# Substitutions in a minibinder against an Arabidopsis Gnk2-homologous domain

The target is a Gnk2-homologous domain of putative cysteine-rich receptor-like protein kinase 31 from Arabidopsis thaliana.

Target sequence: QKCGESVFFRPNGNYDTNRRLVLSTLASNVSSQNNRFYNVSVGEGAGRIYALGLCIPGSDPRVCSDCIQLASQGLLQTCPNQTDSFYWTGDNADKTLCFVRYSNNSF

Starting binder: QSIEERKEEIKKEIREGKDLSKDPNQLMMIFLRIFQLAETPEGVEAAEELMEEIGENVTLSPSDQEIYDHLLDYIRQ

Every structure and every effect on binding described here is computed rather than measured.

## Round 1: L32N and D64Y

Binder Leu32, on helix 2, nestles among the target's Leu54, Cys55, Ile56, Trp88, Leu97 and Cys98. Asp64, on helix 4, forms a salt bridge with target Arg101. With L32N and D64Y, the design is predicted to bind far worse, and the starting binder remains the incumbent.

The variant cannot be placed reliably on the target. Putting a polar amide into a hydrophobic patch is a likely cause, although removing the salt bridge may contribute.

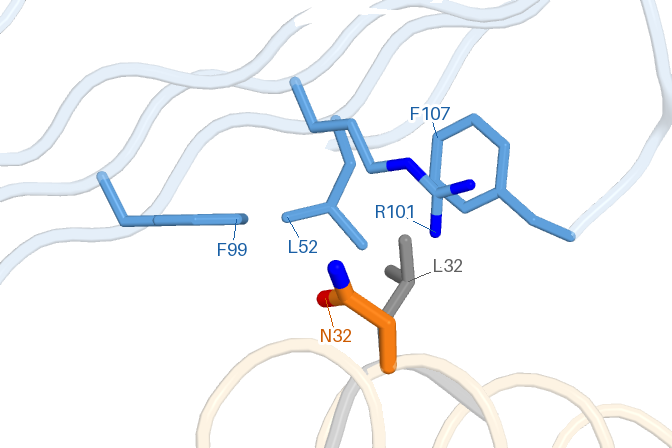
L32N, with the old binder overlaid on the new pose, the old side chain gray, the new one orange, and target Leu52, Phe99, Arg101 and Phe107 blue. Here and below, any dashes link polar atoms that lie close in one sampled model; a bond that most other predictions lack is treated as absent in the text.

## Round 2: N25E and F35L

On binder helix 2, Asn25 rests against target Phe37, and Phe35 against target Trp88 and Leu97. Together, N25E and F35L are predicted to destabilize the complex, so neither is kept.

Glu25 adds a hydrogen bond to target Asn35, and Leu35 retains both partners. However, binder Pro24, Met28 and Phe31 each lose a contact, suggesting that the helix sits less snugly.

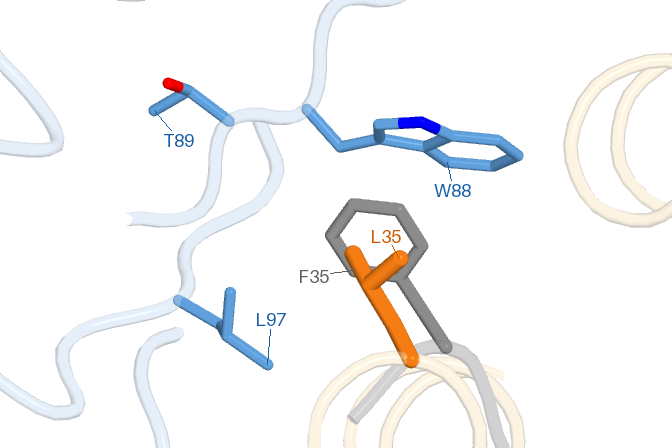
F35L beside target Trp88, Thr89 and Leu97.

## Round 3: N25I and E66P

N25I replaces the asparagine touching target Phe37, while E66P removes a helix 4 glutamate near the similarly charged target Asp84. The variant is predicted to bind worse and is dropped.

Ile25 still meets Phe37, but binder Met28 parts from target Leu52, and binder Leu32 from target Leu54. Proline cannot donate a helical backbone hydrogen bond, which may cost more than relieving the repulsion gains.

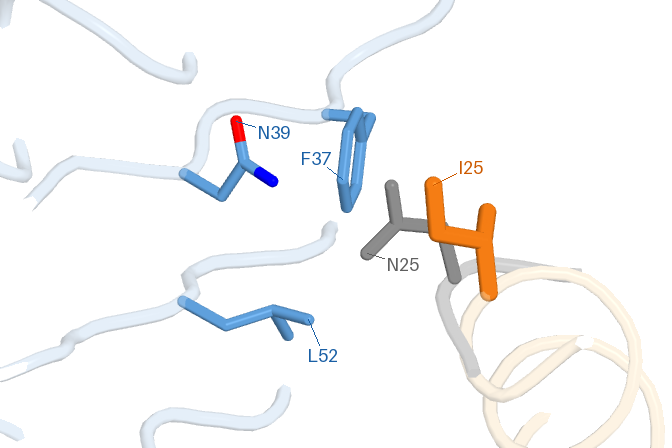
N25I with target Phe37, Asn39 and Leu52.

## Round 4: E39D and E66D

These substitutions shorten two acidic binder residues: Glu39, on helix 2 against target Asn92, and Glu66, near target Asp84. Predicted binding is essentially unchanged, and the incumbent stays.

Asp39 gains a backbone hydrogen bond with Asn92, while Asp66 remains near Asp84. Both charges are preserved, which may explain the neutral result.

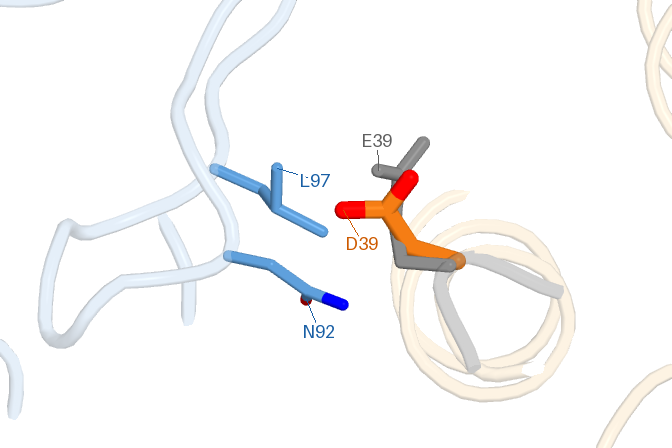
E39D near target Asn92 and Leu97.

## Round 5: F35K and E39S

Binder Phe35 lies against target Trp88 and Leu97, and Glu39 against target Asn92. Introducing F35K and E39S is predicted to stabilize the complex, making this the new incumbent.

Lys35 still touches Trp88 and forms a salt bridge with target Asp91, while Ser39 has no consistent partner. Lysine offers a hydrocarbon stem for packing and a positive tip. Both substitutions also make the binder less negative, which probably suits this acidic target loop.

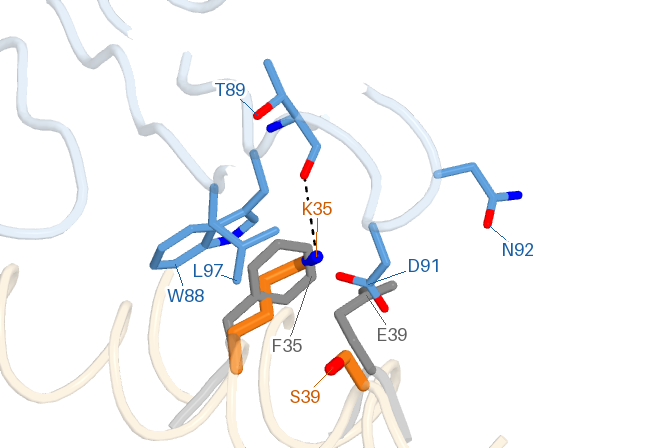
F35K and E39S with target Trp88, Thr89, Asp91, Asn92 and Leu97.

## Round 6: M29Y and H70S

Met29, on binder helix 2, contacts target Leu54 and Pro57. His70, on helix 4, touches target Gln1 and Phe86 and hydrogen-bonds to the Gln1 backbone. The M29Y and H70S variant is predicted to bind worse and is discarded.

Tyr29 keeps its neighbors and adds a hydrogen bond to the backbone of target Asn35, but Ser70 touches only Phe86. Serine may be too short to reach a polar partner, or the rigid tyrosine may disturb nearby packing.

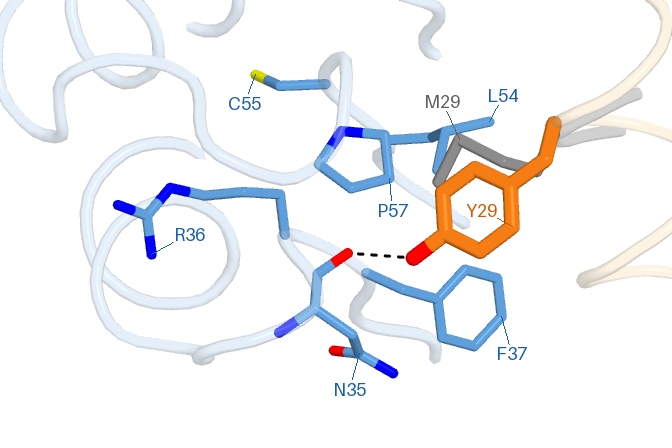
M29Y among target Asn35, Arg36, Phe37, Leu54, Cys55 and Pro57.

## Round 7: N25E and H70D

N25E changes the binder residue against target Phe37, and H70D the one against target Gln1 and Phe86. This design is predicted to bind better, and both substitutions carry forward.

Glu25 keeps Phe37 and hydrogen-bonds to target Asn35, while Asp70 keeps Phe86 and hydrogen-bonds to target Trp88. Carboxylates are good hydrogen-bond acceptors, which plausibly explains the gain. N25E also appears in the rejected round 2 variant, a reminder that a pair's outcome does not judge each member.

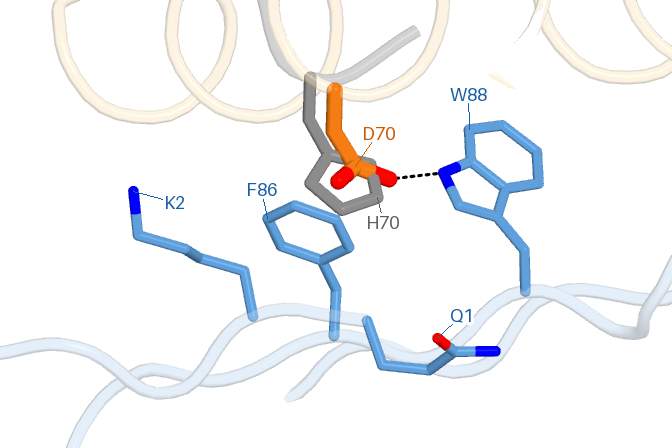
H70D with target Gln1, Lys2, Phe86 and Trp88.

## Round 8: E25Y and K35Y

Binder Glu25 engages target Asn35 and Phe37. Lys35 now lies on target Trp88 and Leu97, without its earlier salt bridge. Changing both to tyrosine is predicted to destabilize the complex, so the incumbent holds.

The rings touch the same partners, but the hydrogen bond to Asn35 disappears, as does binder Asp70's bond to Trp88. Aromatic bulk apparently fails to replace these polar interactions.

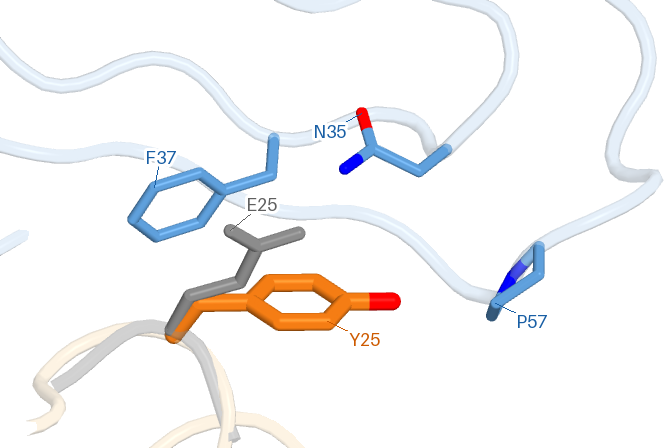
E25Y beside target Asn35, Phe37 and Pro57.

## Round 9: P24Y and Q36W

On binder helix 2, Pro24 touches target Phe107, and Gln36 touches target Ile56 and Leu97. With P24Y and Q36W, the design is predicted to bind slightly better and becomes the incumbent.

Both positions keep their partners. Tyr24 adds target Leu52 and a hydrogen bond to target Arg101, while Trp36 reaches target Lys95. The rings probably cover more surface, though contacts lost by binder Met28 and Phe31 may offset some benefit.

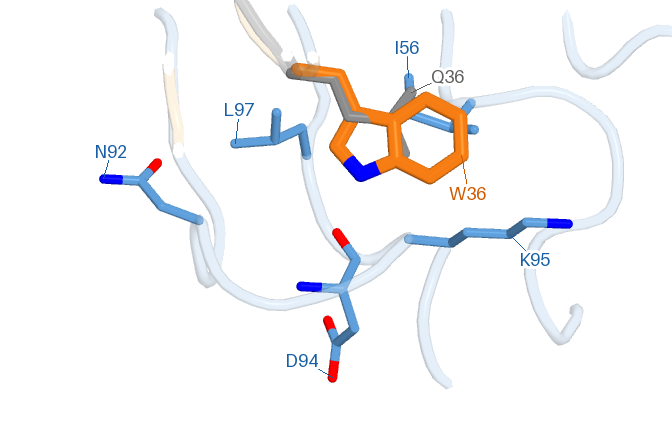
Q36W with target Ile56, Asn92, Asp94, Lys95 and Leu97.

## Round 10: W36K and S39K

Lysines replace binder Trp36, which covers target Ile56, Lys95 and Leu97, and Ser39, now against target Asn92. The result is predicted to bind worse and is set aside.

Lys36 only grazes target Ile56, Asp94 and Leu97. Lys39 hydrogen-bonds to the target backbone at Gly90, Asp91 and Ala93, but this seemingly cannot compensate for losing tryptophan's broad face.

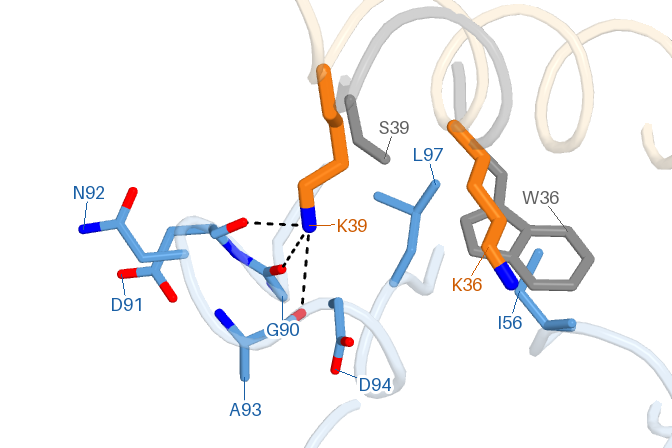
W36K and S39K near target Ile56, Gly90 through Asp94, and Leu97.

## Round 11: Y24W and M28V

Binder Tyr24 contacts target Leu52 and Phe107 and hydrogen-bonds to Arg101. One helical turn along, Met28 lies on target Leu54 and Phe99. Y24W with M28V is predicted to destabilize the complex severely, leaving the incumbent in place.

Trp24 adds Phe99 and still touches Arg101, but loses the hydrogen bond. Val28 keeps both partners, so contacts alone hardly explain so large a drop. Valine's shorter reach and lower helix propensity may matter.

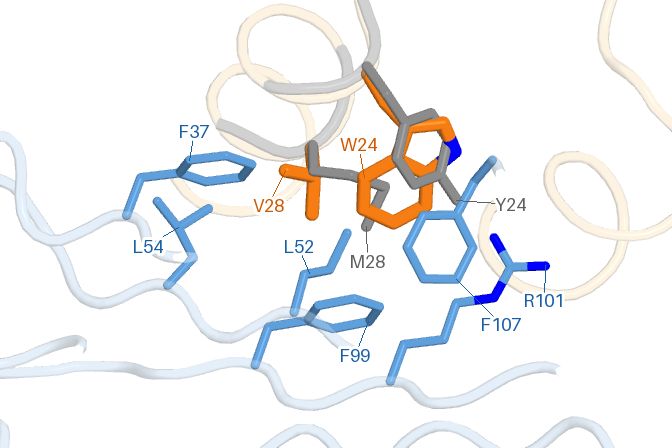
Y24W and M28V with target Phe37, Leu52, Leu54, Phe99, Arg101 and Phe107.

## Round 12: E25N and W36Q

These substitutions restore starting residues in place of binder Glu25, at target Asn35 and Phe37, and binder Trp36, at target Ile56, Lys95 and Leu97. The reverted design is predicted to bind worse and is not kept.

Asn25 lacks the hydrogen bond to Asn35, and Gln36 misses Lys95. At least one of the replaced residues therefore seems to help.

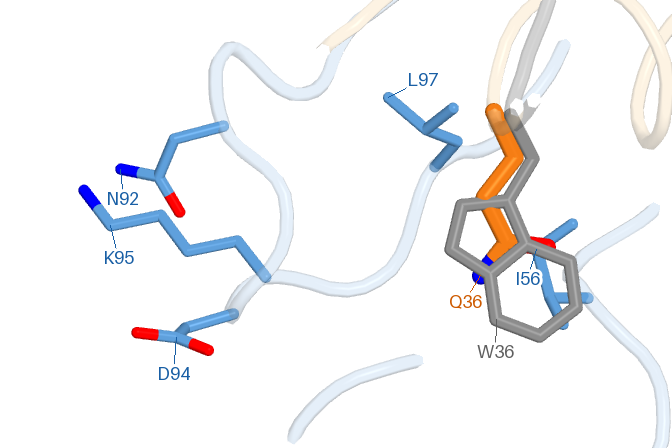
W36Q beside target Ile56, Asn92, Asp94, Lys95 and Leu97.

## Round 13: S39K and G55A

Binder Ser39 touches target Asn92, whereas Gly55, on helix 3, has no lasting contact with the target. S39K and G55A are predicted to stabilize the complex, and both join the incumbent.

Lys39 forms a salt bridge with target Asp94 and leans on target Leu97, while binder Trp36 gains target Thr96. Ala55 makes no regular contact but may steady its helix, so the credit could be shared. The result also points to W36K as the likelier liability in round 10.

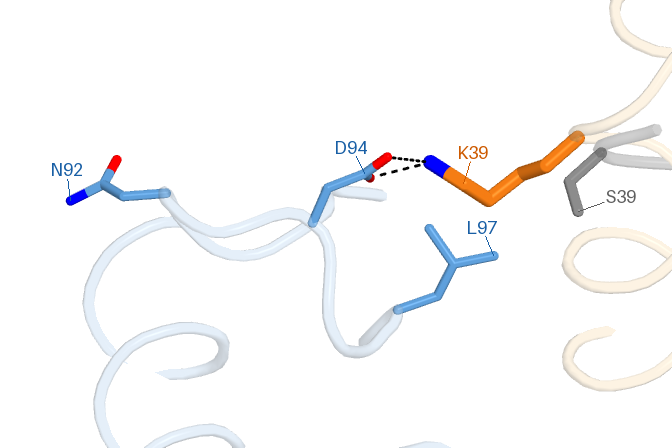
S39K with target Asn92, Asp94 and Leu97.

## Round 14: M28I and L32V

Binder Met28 meets target Leu54 and Phe99, and Leu32 occupies the patch described in round 1. After M28I and L32V, the design is predicted to bind far worse and is rejected.

Ile28 retains its partners, but the shorter Val32 no longer reaches target Cys55 or Cys98. Both replacements branch at the beta carbon, next to the backbone, which probably compromises their fit despite their hydrophobicity.

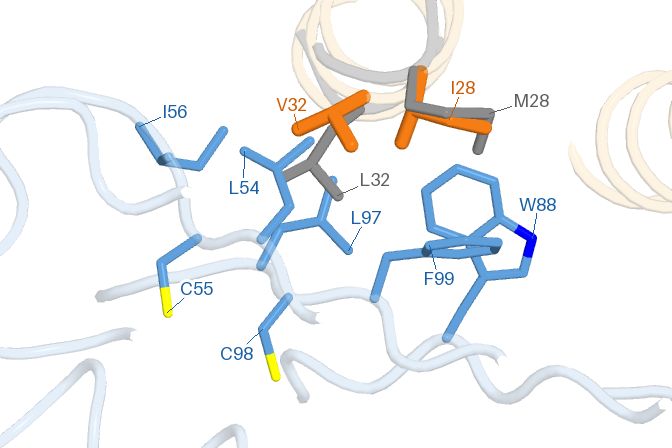
L32V and M28I among target Leu54, Cys55, Ile56, Trp88, Leu97, Cys98 and Phe99.

## Round 15: E25Q and D64Y

Binder Glu25 hydrogen-bonds to target Asn35 and touches Phe37, while Asp64 now only brushes target Arg101. E25Q with D64Y is predicted, with some doubt, to destabilize the complex, and the incumbent stands.

Gln25 keeps only Phe37. Tyr64 lies against target Phe107 and hydrogen-bonds to its backbone, but binder Tyr24 loses its contact with target Leu52 and its bond to Arg101. The two tyrosines may compete for this region.

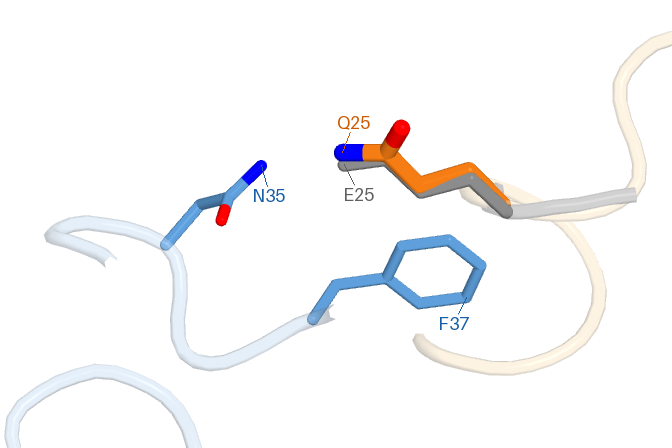
E25Q beside target Asn35 and Phe37.

## What the target wants from a binder

The best design comes from round 13 and carries P24Y, N25E, F35K, Q36W, E39K, G55A and H70D. It is predicted to bind far better than the start, with a confidently modelled interface.

Final binder: QSIEERKEEIKKEIREGKDLSKDYEQLMMIFLRIKWLAKTPEGVEAAEELMEEIAENVTLSPSDQEIYDDLLDYIRQ

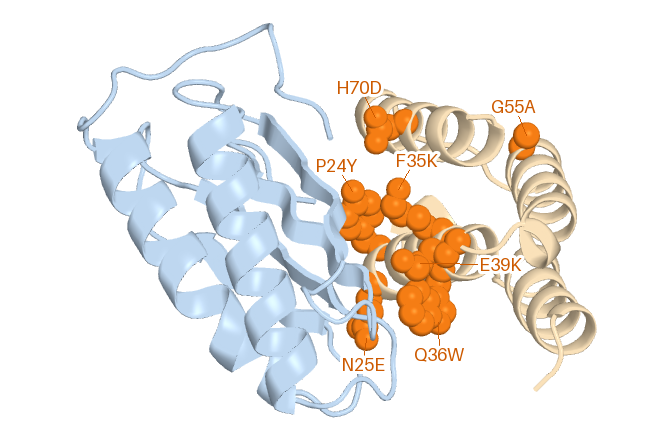
The final complex, with the target pale blue, the binder pale orange, and side chains that differ from the start as orange spheres.

The predictions favor a hydrophobic center on binder helix 2, with Leu32 in the patch around target Leu54, Trp88 and Leu97, flanked by flexible Met28 and Met29. On helix 4, Ile67, which is never varied, covers target Phe86, Trp88 and Phe99.

Around this center, they favor aromatic residues at binder positions 24 (tyrosine) and 36 (tryptophan), carboxylates at 25 and 70 to accept hydrogen bonds from target Asn35 and Trp88, and lysines at 35 and 39 near the target's acidic loop.

They disfavor a polar residue at binder position 32, beta branching at 28 or 32, proline in helix 4, and giving up Trp36 or the hydrogen bonds of Tyr24 and Glu25. Because every round pairs two substitutions, each single-position preference remains an inference.